Side-chain replacements in a nanobody against a DUF1059 protein

The target is a DUF1059 domain-containing protein from Psychromonas.

Target sequence: MKTMTCRQLGGACEQSFQGETLEEIIEQNKLHIVEMMMQQDEQHIEAARKVKVLMEDSEAKRAWFANKQQLFDELPED

Starting nanobody, numbered sequentially along the chain like the target: QVQLQESGGGLVQAGGSLRLSCAKSGRTDSLDVMGWFRQAPGKEREFVAAISLRLGITNYADSVKGRFTILRDKGMNTAYLQMNSLEPEDTAVYYCAAFDLGPFGLHVKIFWGQGTQVTVSS

This is the structural model for those sequences.
């Protein structure tokens, strides 16, 4: 079990998520982002916009994911 | 091309229960989250609950935690909202939504249902 935050995943806040895999943590963050975007939280909307622009480049997308996987792998167990 | 069909709304006394259903159809293979939102008269549409279709991970608005449960079927074509301990303040039109968020949670595309009325009388 490891812990990552919304900000570490490209978001805007310190909301934390726990999971055995990066996939589980990303899925929790997706649900958090749905809530924040639909509440019109401007910080989360702006953060999502910046990440979306970066993801239009396929090389940048792969690098972003690889970076998050490496960060997860290097984290200590909770 | 994506269609969402809600059902299960109605009139219920306070303290009662209802189950809403939402079936998705059409080109839905890329959809990865389904959720429920509600809008009371004169208010903005607000988040109620969402579920990851692949992993079944859930999130709830604070106002409904412990009373509402979002579920999905194994075919991943239908989401349900079990609403228990209903209060008059839960009265609203309930909308199903489906999301194509992509692998990183980017807000890509939202599909909305037409809504179903839930009325809770005191």

All structures and binding effects here are computed, not measured, and may be mistaken.

The first variant combines S52I and I57V in the nanobody's CDR2 and is predicted to bind more weakly. In the starting design, S52 hydrogen-bonds to target E27, and I57 rests against target Q28 and L31. The variant has no reliable modelled pose, but losing the hydroxyl or shortening the neighbouring side chain could each cost contact. The start remains the working design.

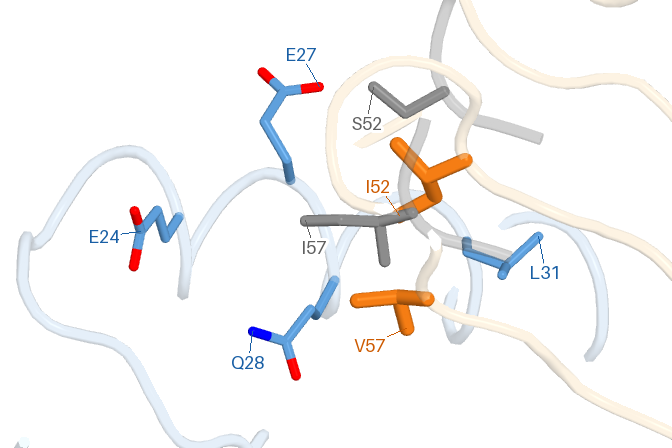
S52I and I57V near target E24, E27, Q28 and L31, with old side chains gray, new ones orange and target residues blue. In every panel, a dashed line is a polar contact in that particular model; only those that persist from model to model count as bonds in the text.

S52D with R54Y, also in CDR2, is predicted to be severely damaging. No dependable pose emerges. R54 originally forms a salt bridge with target E23, which tyrosine cannot do, and aspartate would bring a negative charge toward target E27. Both replacements seem ill suited to this acidic patch.

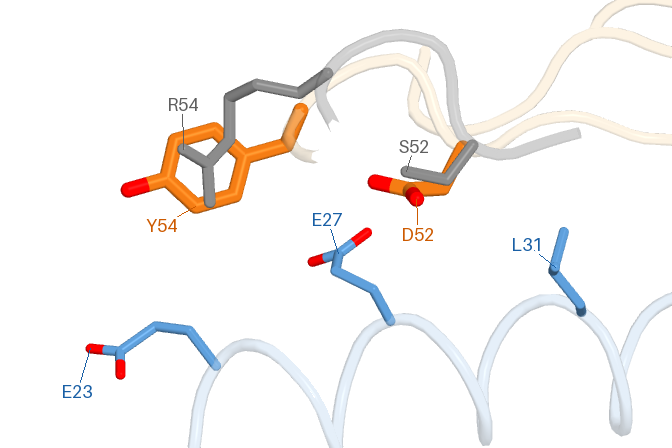
S52D and R54Y with target E23, E27 and L31.

In CDR3, F99Y with G105K is predicted to weaken binding. F99 lies against target V34, while G105 only grazes target K30. The new arrangement is uncertain, though a hydroxyl beside a hydrophobic residue, or one lysine near another, could be unfavorable.

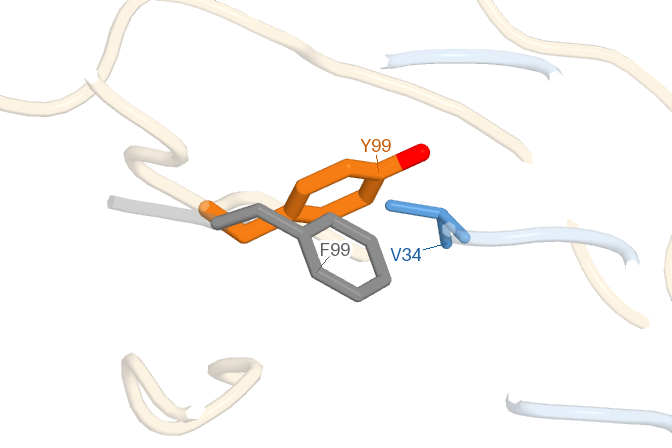
F99Y beside target V34.

A variant carrying S52W and R54E is predicted to bind far more weakly and cannot be placed with confidence. Tryptophan may crowd the site where serine bonds to target E27, and glutamate would turn the attraction to target E23 into repulsion.

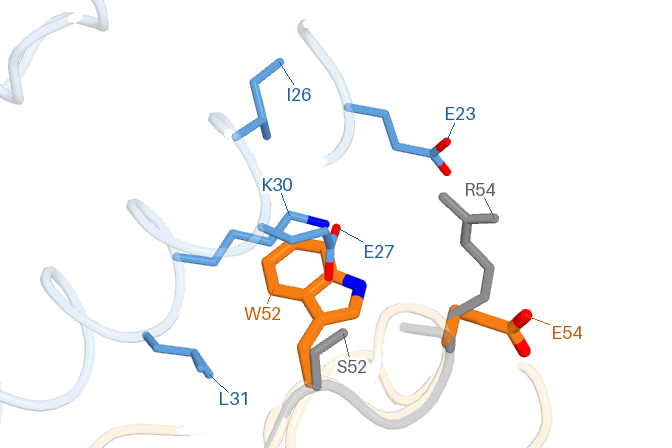
S52W and R54E laid onto the earlier pose, near target E23, E27, K30 and L31.

Pairing R54S with L55P is predicted to be damaging. Serine gives up the salt bridge, and proline replaces a leucine that lies across target E23, E24 and E27. Proline may also distort the loop, but without a trustworthy pose these causes remain conjecture.

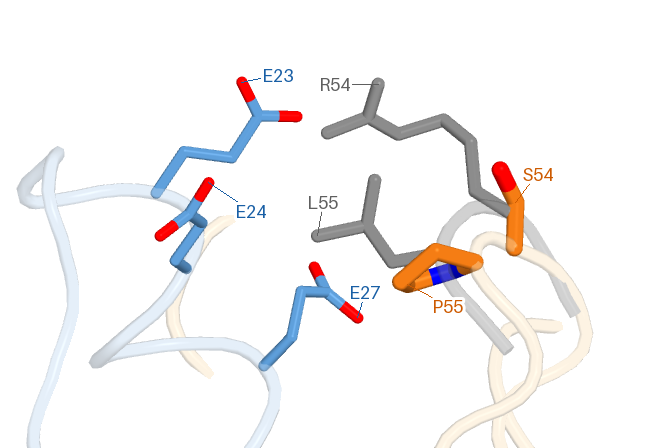
R54S and L55P with target E23, E24 and E27.

S52V and L55E together are predicted to weaken binding, again leaving the pose unresolved. Valine cannot supply the hydrogen bond to target E27, and the new glutamate would face a cluster of like charges on the target.

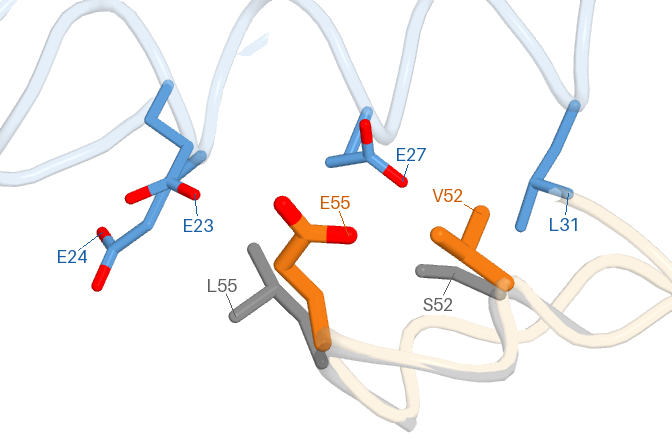
S52V and L55E laid onto the earlier pose, near target E23, E24, E27 and L31.

The combination of S52H and G105W is predicted to be tolerated, with little net change. Histidine keeps a hydrogen bond to target E27 and adds one to its backbone. Tryptophan reaches target G10, G11, I33 and A48 and bonds to the backbone of target L9. Meanwhile, nanobody R54 switches its salt bridge from target E23 to E27, and framework F47 loses target E35. Gains and losses may cancel, and the working design is unchanged.

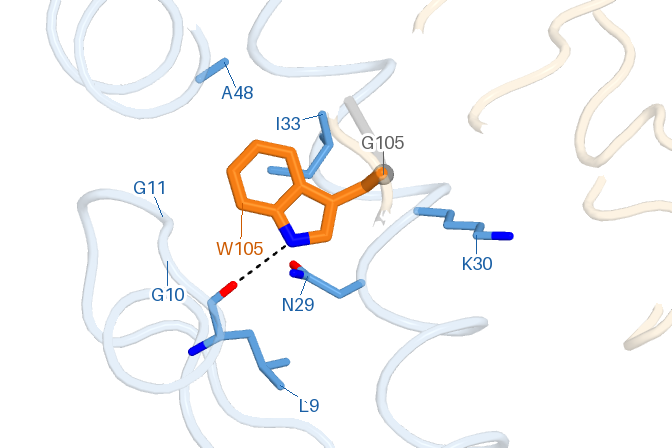
G105W among target L9, G10, G11, I33 and A48.

N59L in CDR2 with H107I in CDR3 is predicted to bind much more tightly. Leucine stays against target L31 and trades asparagine's hydrogen bond to target E35 for simple packing. Where histidine only brushed target K52, isoleucine settles against target V34, M37 and M38. Covering this hydrophobic helical surface is a plausible source of the gain, although the replacements are not tested separately. This variant becomes the working design.

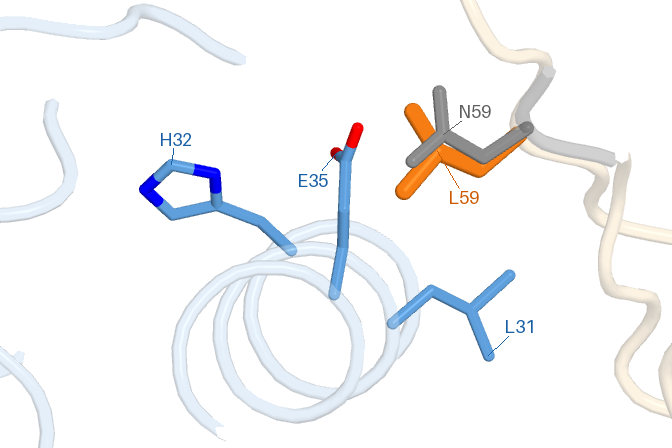
N59L beside target L31, H32 and E35.

Adding R54H and F99W is predicted to be strongly damaging. Histidine makes no lasting target contact, so the bridge to target E23 disappears, and nanobody S52 also loses its bond to target E27. Tryptophan keeps target V34 but loses target M38, which F99 reaches in the working design. The cost could come from either loop.

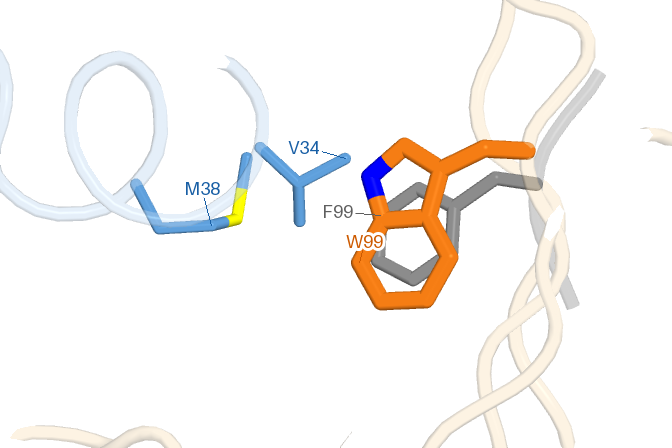
F99W with target V34 and M38.

On its own, I57L is predicted to weaken binding greatly. Isoleucine now touches target E24, E27 and Q28, whereas leucine misses E24. Farther away, nanobody F104 leaves target G11 and I33 and picks up M55. The side chains are equal in size, so branching presumably matters, though these shifts hardly explain so large a penalty.

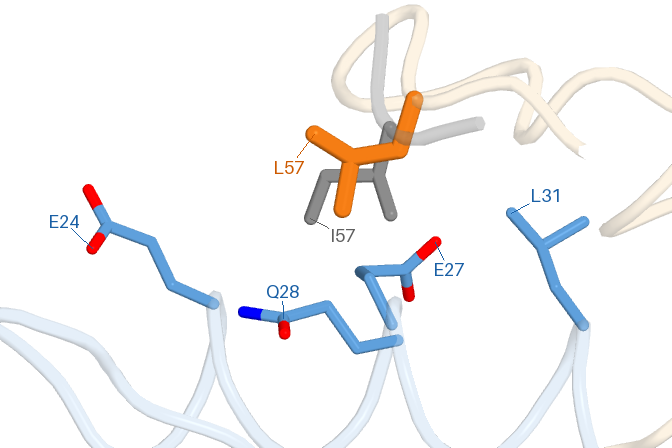
I57L near target E24, E27, Q28 and L31.

The reversion L59N, made with F104L in CDR3, is predicted to be advantageous. Asparagine recovers its hydrogen bond to target E35. Leucine at 104 keeps target G10, A48 and V51 while giving up the ring's contacts with L9, G11, I33 and W64. The restored bond or an easier fit for the smaller side chain may outweigh that loss. Both replacements join H107I in the working design.

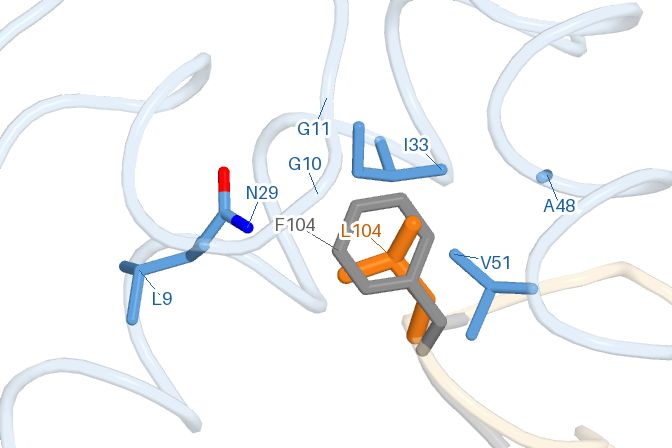
F104L among target L9, G10, G11, I33, A48 and V51.

L106Y with I107V in CDR3 is predicted to leave binding about the same. Tyrosine retains target K52 but loses M37 and A48, and valine only skims target M37, losing M38. Nanobody L104 leaves target A48 and gains M55 and W64, which may compensate. The pair is not carried forward.

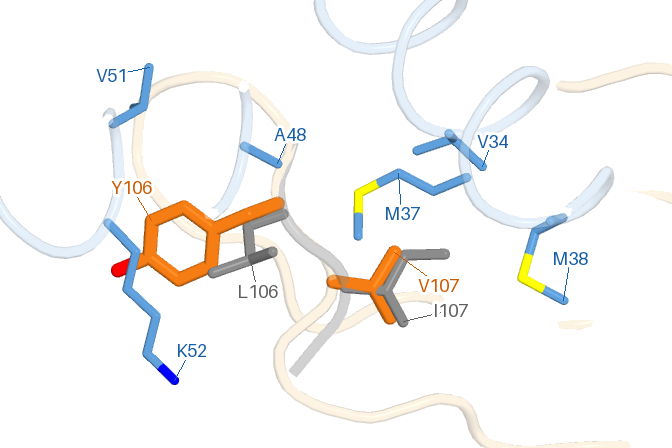
L106Y and I107V near target M37, M38, A48 and K52.

The single replacement S52F is predicted to be highly damaging, and no credible pose is found. Serine both touches and hydrogen-bonds to target E27. Since histidine was tolerated here alongside G105W, the missing polar group may matter as much as the bulk of the ring.

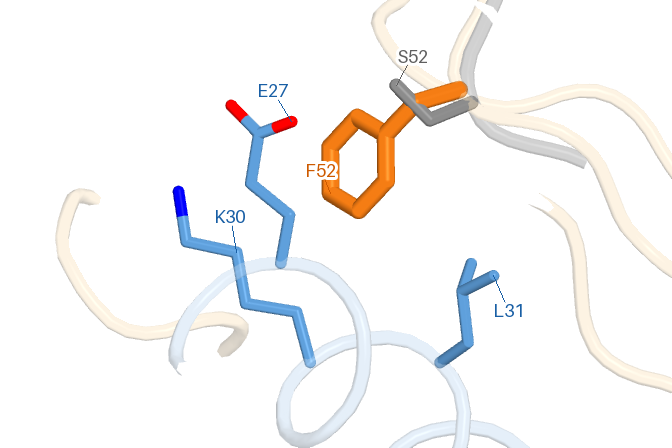
S52F beside target E27, K30 and L31.

With S52T and R54S, the nanobody is predicted to bind more weakly. Threonine preserves the bond to target E27 and adds contact with target L31, but serine at 54 makes only a glancing contact with E27. Losing the salt bridge to target E23 is the likelier cause.

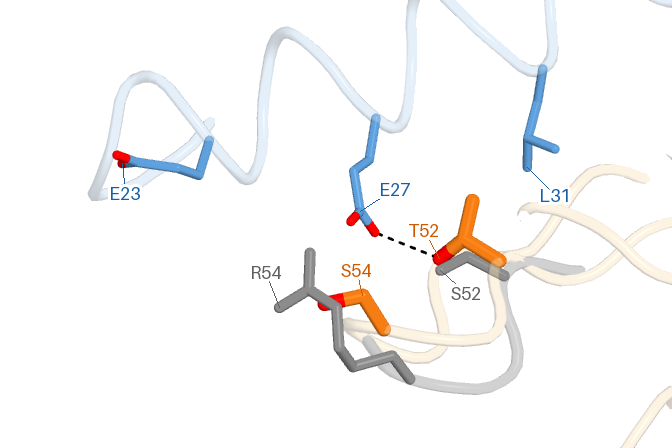
S52T and R54S with target E23, E27 and L31.

V108E, alone in CDR3, is predicted to strengthen binding. Valine has no persistent target contact, whereas glutamate forms a salt bridge with target K52. Neighbouring nanobody I107 also regains target V34. An unused position thus appears to supply a complementary charge, and the replacement enters the working design.

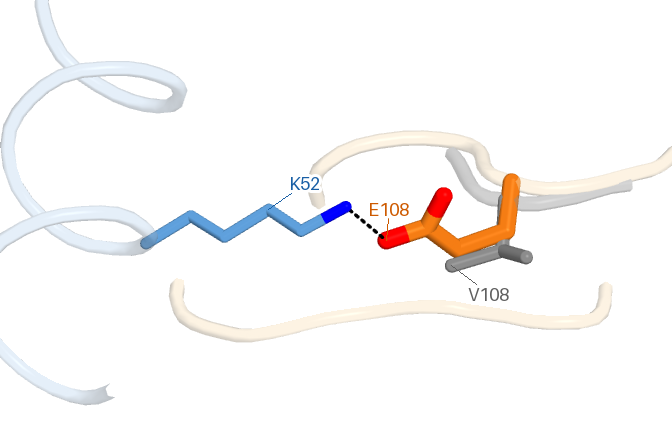
V108E and target K52.

S52R together with R54K is predicted to bind far more weakly. In place of serine's hydrogen bond, arginine forms a salt bridge with target E27, but it also approaches the positive target K30. Lysine at 54 fails to hold target E23, and nanobody L55 loses that residue too. Keeping a positive charge seems insufficient without suitable geometry, so the working design stands.

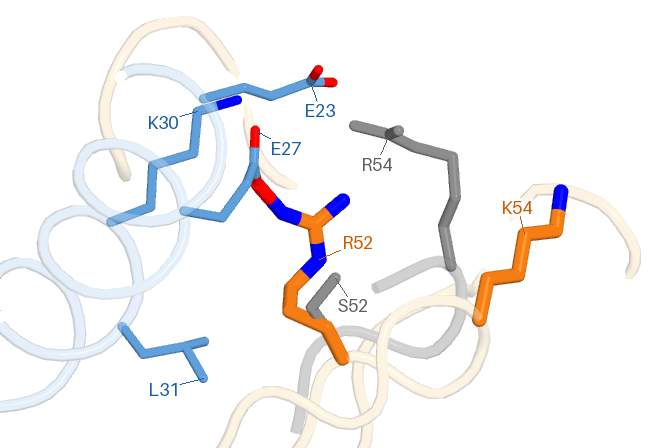
S52R and R54K near target E23, E27, K30 and L31.

The best design overall carries F104L, H107I and V108E, with N59 restored. It has a confidently modelled interface and is predicted to bind much more tightly than the start.

Final sequence: QVQLQESGGGLVQAGGSLRLSCAKSGRTDSLDVMGWFRQAPGKEREFVAAISLRLGITNYADSVKGRFTILRDKGMNTAYLQMNSLEPEDTAVYYCAAFDLGPLGLIEKIFWGQGTQVTVSS

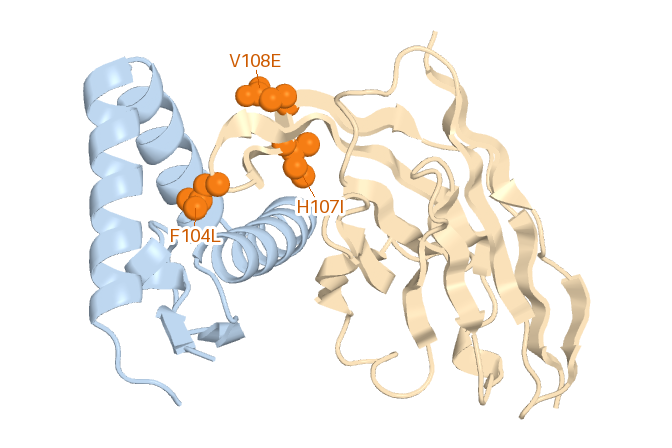
The final complex, with the target pale blue, the nanobody pale orange and side chains that differ from the start as orange spheres.

Against the target's acidic E23, E24 and E27, the predictions favor a CDR2 with a hydrogen-bond donor such as serine at 52, arginine at 54, leucine at 55 and isoleucine at 57. They argue against acidic residues in this stretch, purely hydrophobic ones at 52 and leucine at 57. Replacements of R54 always accompany weaker predicted binding, though none is tested alone. Asparagine at 59 suits target E35, but its advantage over leucine is not isolated.

For the target's V34, M37 and M38, the predictions favor hydrophobic cover from nanobody F99, L101, L106 and I107, supported by framework F37 and W112, with some latitude at 106 and 107. Variants with a larger aromatic at 99 fare worse, each alongside another replacement. Leucine at 104 suffices against target G10, A48 and V51, and glutamate at 108 is favored as a partner for target K52.